A tyrosine on a helix of the universal stress protein UspA from Halobacteria sits at the heart of this binding site, flanked by charged side chains, a strand edge and a loop. The binder is a helical miniprotein of 84 residues.

Target: MVEKILVPIDGSEHATKALSYTFEEFPDAEVTVINVIDPIDVGYTSTVGMPGYSEEWYEDSKENAEELFAEAQEKADEYGTTLSTITDVGQPAQTIVTAAEDFDHVVMGSHGRSGVSRILLGSVAETVVRRSPVPVTVVR

Starting binder: SPERERDLKKKILFIVYAMMHVVANPEAVDATAKQAIRVAERLEDKRLREWVLRKLEKVREAAKRGDEARIMELNDEIIKKLKQ

That tyrosine is the target's Y58. All structures and outcomes here come from computation, with nothing measured by experiment. Each trial makes substitutions in the best binder so far, called the baseline, and is compared with it.

## Trial 1: D7R

On binder helix 1, D7 hydrogen-bonds to target Y58 and forms a salt bridge with K62, close to the like-charged E59. Does D7R compromise binding?

Prediction: Yes, severely. The binder has no reliable placement in the model, perhaps because a long, positive side chain now faces target K62.

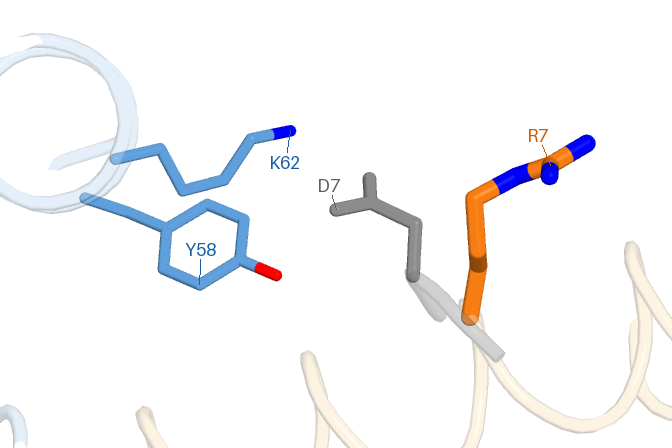
D7R beside target Y58 and K62, with the old side chain gray, the new one orange and target residues blue. These views use one predicted model apiece and draw its polar contacts as dashes; a bond that most other predictions lack is treated as absent in the text.

## Trial 2: Q35E

On binder helix 2, Q35 rests against target Y53 and hydrogen-bonds to its backbone. Is Q35E likely to hurt the interaction?

Prediction: No, it should help, and it joins the baseline. E35 hydrogen-bonds to the target backbone at G52, Y53 and S54, and to the S54 side chain. A carboxylate probably suits this loop's hydrogen-bond donors.

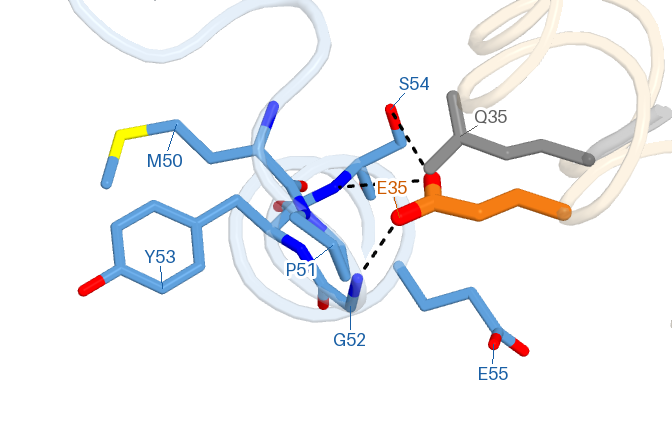
Q35E with target G52, Y53 and S54.

## Trial 3: D7V

Binder D7 still engages target Y58 and K62. How does D7V rate for binding?

Prediction: Very harmful, most likely. The model settles on no dependable arrangement. Like arginine, valine cannot pair with target K62, which may explain both results.

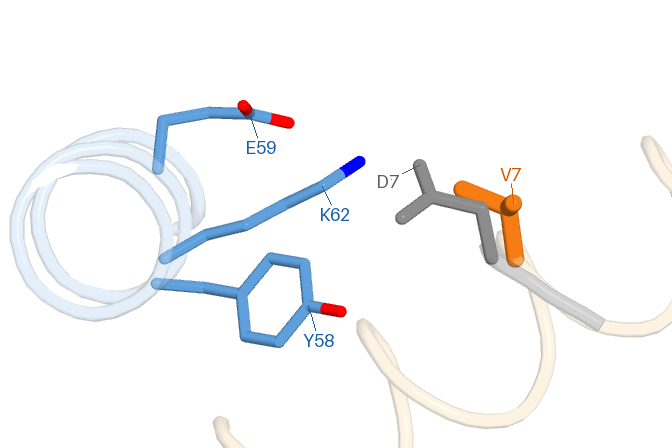
D7V with target Y58, E59 and K62.

## Trial 4: K10L

K10, on binder helix 1, lies against target Y58 and V89 and hydrogen-bonds to the T87 backbone. Does K10L compromise binding?

Prediction: No, it improves it and is carried forward. L10 nestles against target Y58, D88 and V89, while binder R6 takes over the bond to T87. Leucine seems to fit this largely nonpolar patch.

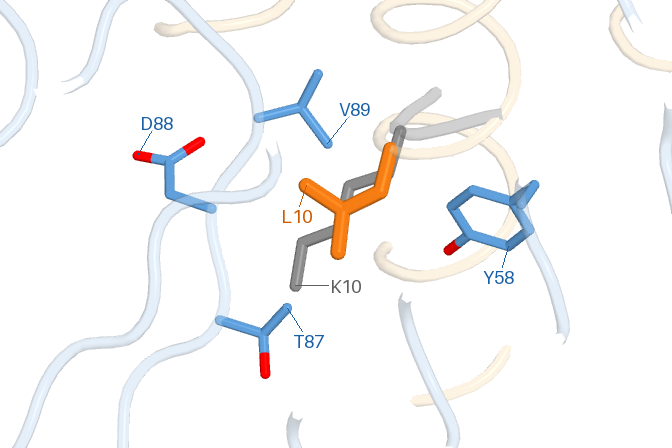
K10L with target Y58, T87, D88 and V89.

## Trial 5: L10E

Binder L10 now contacts target Y58, D88 and V89. Is L10E likely to hurt the interaction?

Prediction: Yes, badly. E10 bonds to target Y58 and K62, but binder D7 loses its hold on Y58. The two acids may compete for the same partners.

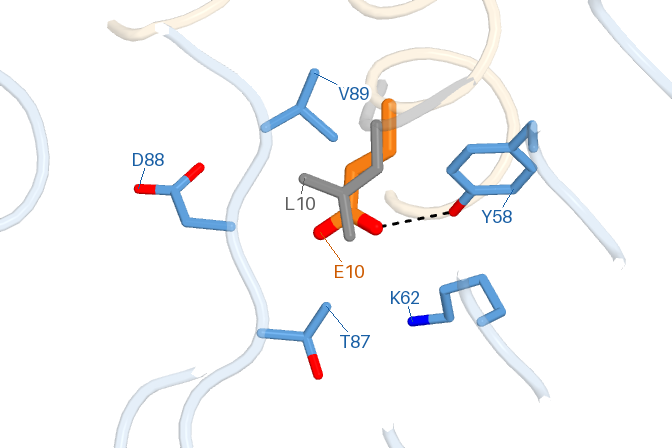
L10E with target Y58, K62 and V89.

## Trial 6: L10A and R38L

Binder L10 sits against target Y58, D88 and V89, while R38, on binder helix 2, grazes target E55. How do L10A and R38L rate together?

Prediction: Very harmful, most likely. A10 hardly reaches target Y58 and V89, and L38 finds no lasting partner. Lost packing is a plausible cause, though neither substitution is tested alone.

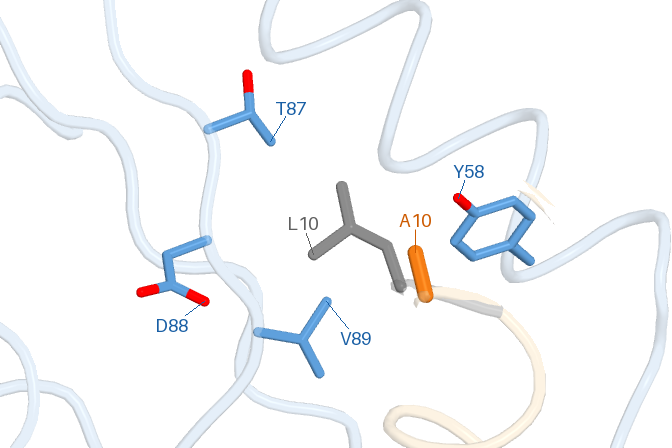
L10A with target Y58, D88 and V89.

## Trial 7: L10Y

The baseline keeps L10 against target Y58, D88 and V89. Does L10Y compromise binding?

Prediction: Yes, greatly. Y10 touches target Y58 and V89 and bonds to the T87 backbone, while binder R6 loses its bond there. The ring may be too bulky to seat well.

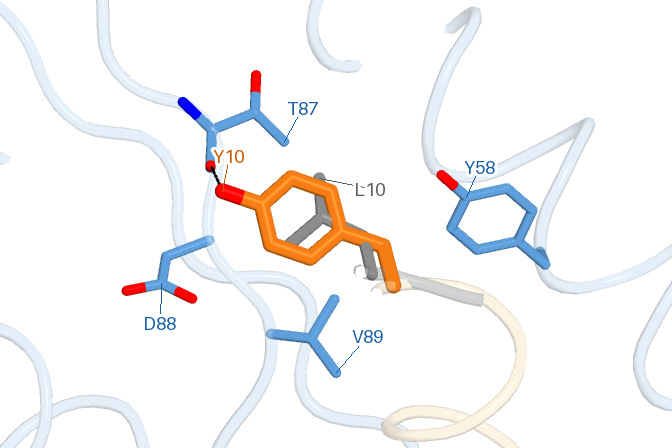
L10Y with target Y58, T87 and V89.

## Trial 8: L10V

Binder L10 spans target Y58, D88 and V89. Is L10V likely to hurt the interaction?

Prediction: Yes, it probably does. V10 rests on target T87 instead, and binder D7 loses its hydrogen bonds to Y58. Valine is nonpolar but apparently too short.

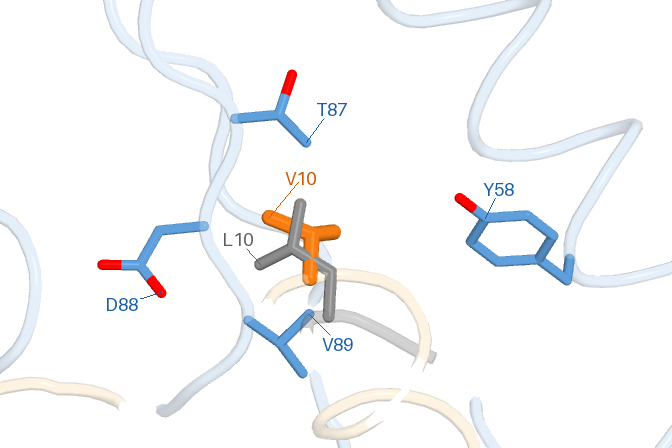
L10V with target Y58, T87 and V89.

## Trial 9: F14W

F14, on binder helix 1, sits among target I37, P39, V42, Y53, W57 and Y58. How does F14W rate?

Prediction: Harmful, most likely. W14 trades target V42 for Y44 and S54, and the backbone of binder D7 loses its bond to Y58. The larger ring may nudge the helix.

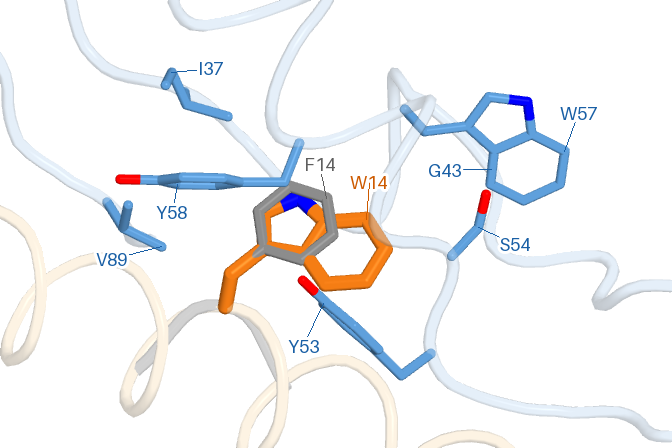
F14W with target I37, Y53, W57 and Y58.

## Trial 10: I15F and A31G

I15, on binder helix 1, contacts target Y53, and A31, on binder helix 2, brushes target P51. Do I15F and A31G compromise binding?

Prediction: No, they improve it greatly, and both enter the baseline. F15 covers target Y53, S54 and E55, while G31 still only brushes P51. Binder A18 and T32 also gain contacts with target Y53. The loop may fit more closely, but neither substitution can be credited alone.

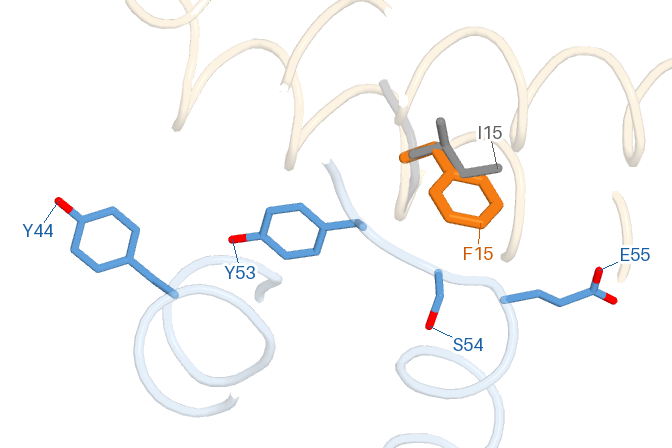
I15F with target Y44, Y53, S54 and E55.

## Trial 11: T32Y

T32, on binder helix 2, hydrogen-bonds to the backbone of target Y53. Is T32Y likely to hurt the interaction?

Prediction: Yes, it likely hurts. Y32 keeps that bond and adds packing against Y53, so the contacts do not explain the decline.

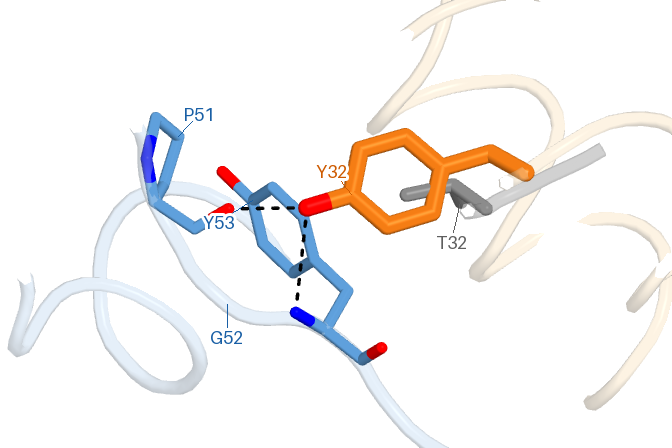
T32Y with target P51, G52 and Y53.

## Trial 12: F14W

Now beside F15, binder F14 still touches target I37, P39, V42, Y53, W57 and Y58. How does F14W rate in this setting?

Prediction: Neutral, most likely, and F14 stays. W14 exchanges target I37 and V42 for V89. The binder D7 backbone bond lost in trial 9 is already absent, which may be why tryptophan costs less here.

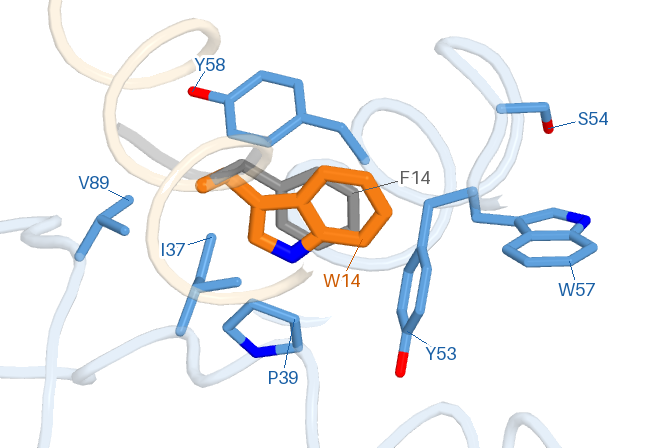
F14W with target P39, Y53, W57, Y58 and V89.

## Trial 13: D7T and H21S

Binder D7 bonds to target Y58 and K62, while H21, further along binder helix 1, touches target I40. Do D7T and H21S compromise binding?

Prediction: Yes, they do. S21 still reaches target I40, but T7 makes no stable contact. Trials 1 and 3 suggest the missing aspartate is responsible, although H21S may contribute.

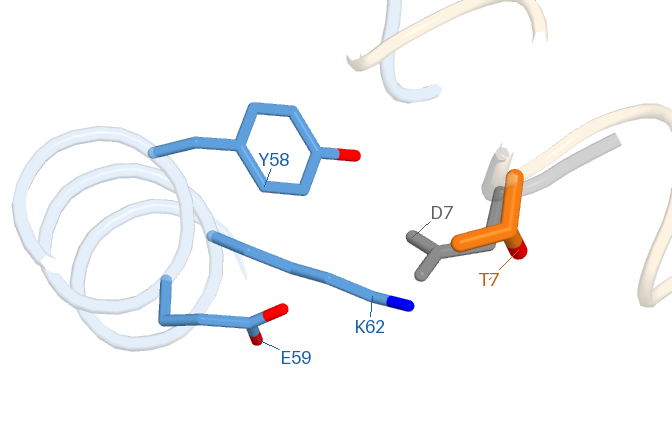
D7T with target Y58, E59 and K62.

## Trial 14: L13F and R42P

L13, on binder helix 1, leans on target V89, and R42, on binder helix 2, forms a salt bridge with target E55. Are L13F and R42P likely to hurt the interaction?

Prediction: Yes, probably. F13 stays on V89, but P42 has no steady partner, and binder K83 loses its bonds to target D88 and V89. Proline may distort helix 2, though the two effects cannot be separated.

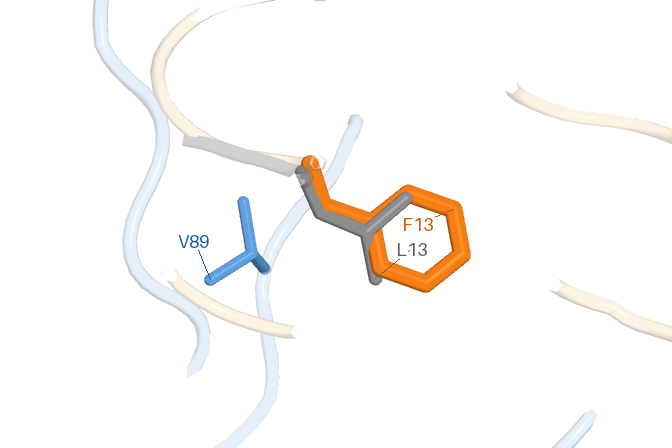
L13F with target V89.

## Trial 15: F15G and E35D

Binder F15 covers target Y53, S54 and E55, while binder E35 now merely lies near the like-charged E55. How do F15G and E35D rate together?

Prediction: Neutral, most likely, so the baseline stands. G15 only skims target S54, but D35 contacts target P51 and bonds to the G52 backbone. A gain at one position may offset a loss at the other.

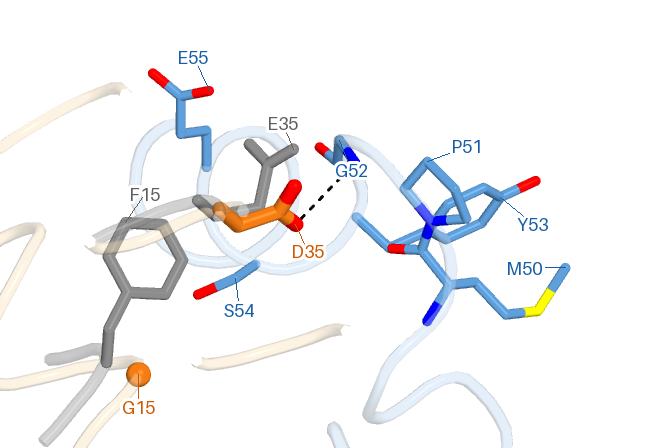
E35D and F15G with target P51, G52, Y53, S54 and E55.

## Trial 16: K11M

K11, on binder helix 1, lies along target E55 and Y58 and forms salt bridges with E55 and E59. Does K11M compromise binding?

Prediction: No, it roughly matches the baseline, which keeps K11. M11 preserves the packing without the salt bridges, suggesting that the charge adds little.

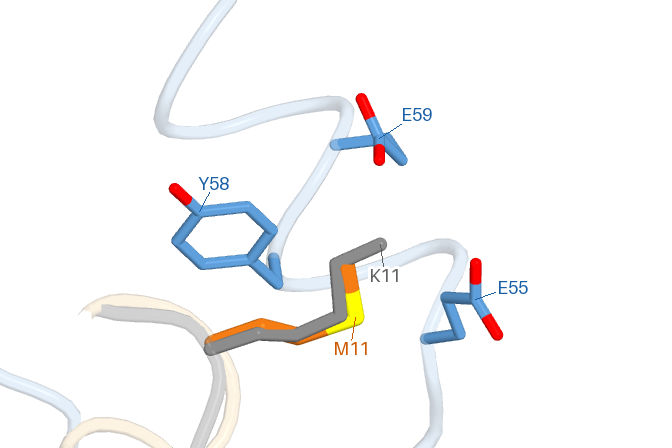
K11M with target E55, Y58 and E59.

## What this target wants

The best design carries K10L, I15F, A31G and Q35E, and is predicted to bind far better than the start.

Final binder: SPERERDLKLKILFFVYAMMHVVANPEAVDGTAKEAIRVAERLEDKRLREWVLRKLEKVREAAKRGDEARIMELNDEIIKKLKQ

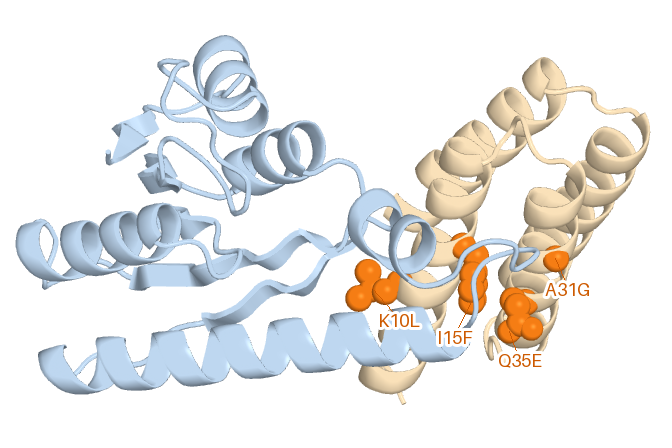
The final complex, with the target pale blue, the binder pale orange and side chains that differ from the start as orange spheres.

The predictions favor an interface carried by binder helix 1, with aspartate at position 7 to engage target Y58 and K62, and leucine at 10 against target Y58 and V89. Phenylalanine at 14 fills the nonpolar pocket, where tryptophan is at best equal. At 11, a long side chain seems sufficient, charged or not.

Along the target's Y53 loop, they favor an acidic residue at binder position 35, and F15 together with G31, although G15 with D35 does about as well.

They argue against replacing binder D7, against charged, smaller or aromatic side chains at 10, against tyrosine at 32, and against pairing L13F with a helical proline at 42. Extra contacts alone do not ensure better predicted binding.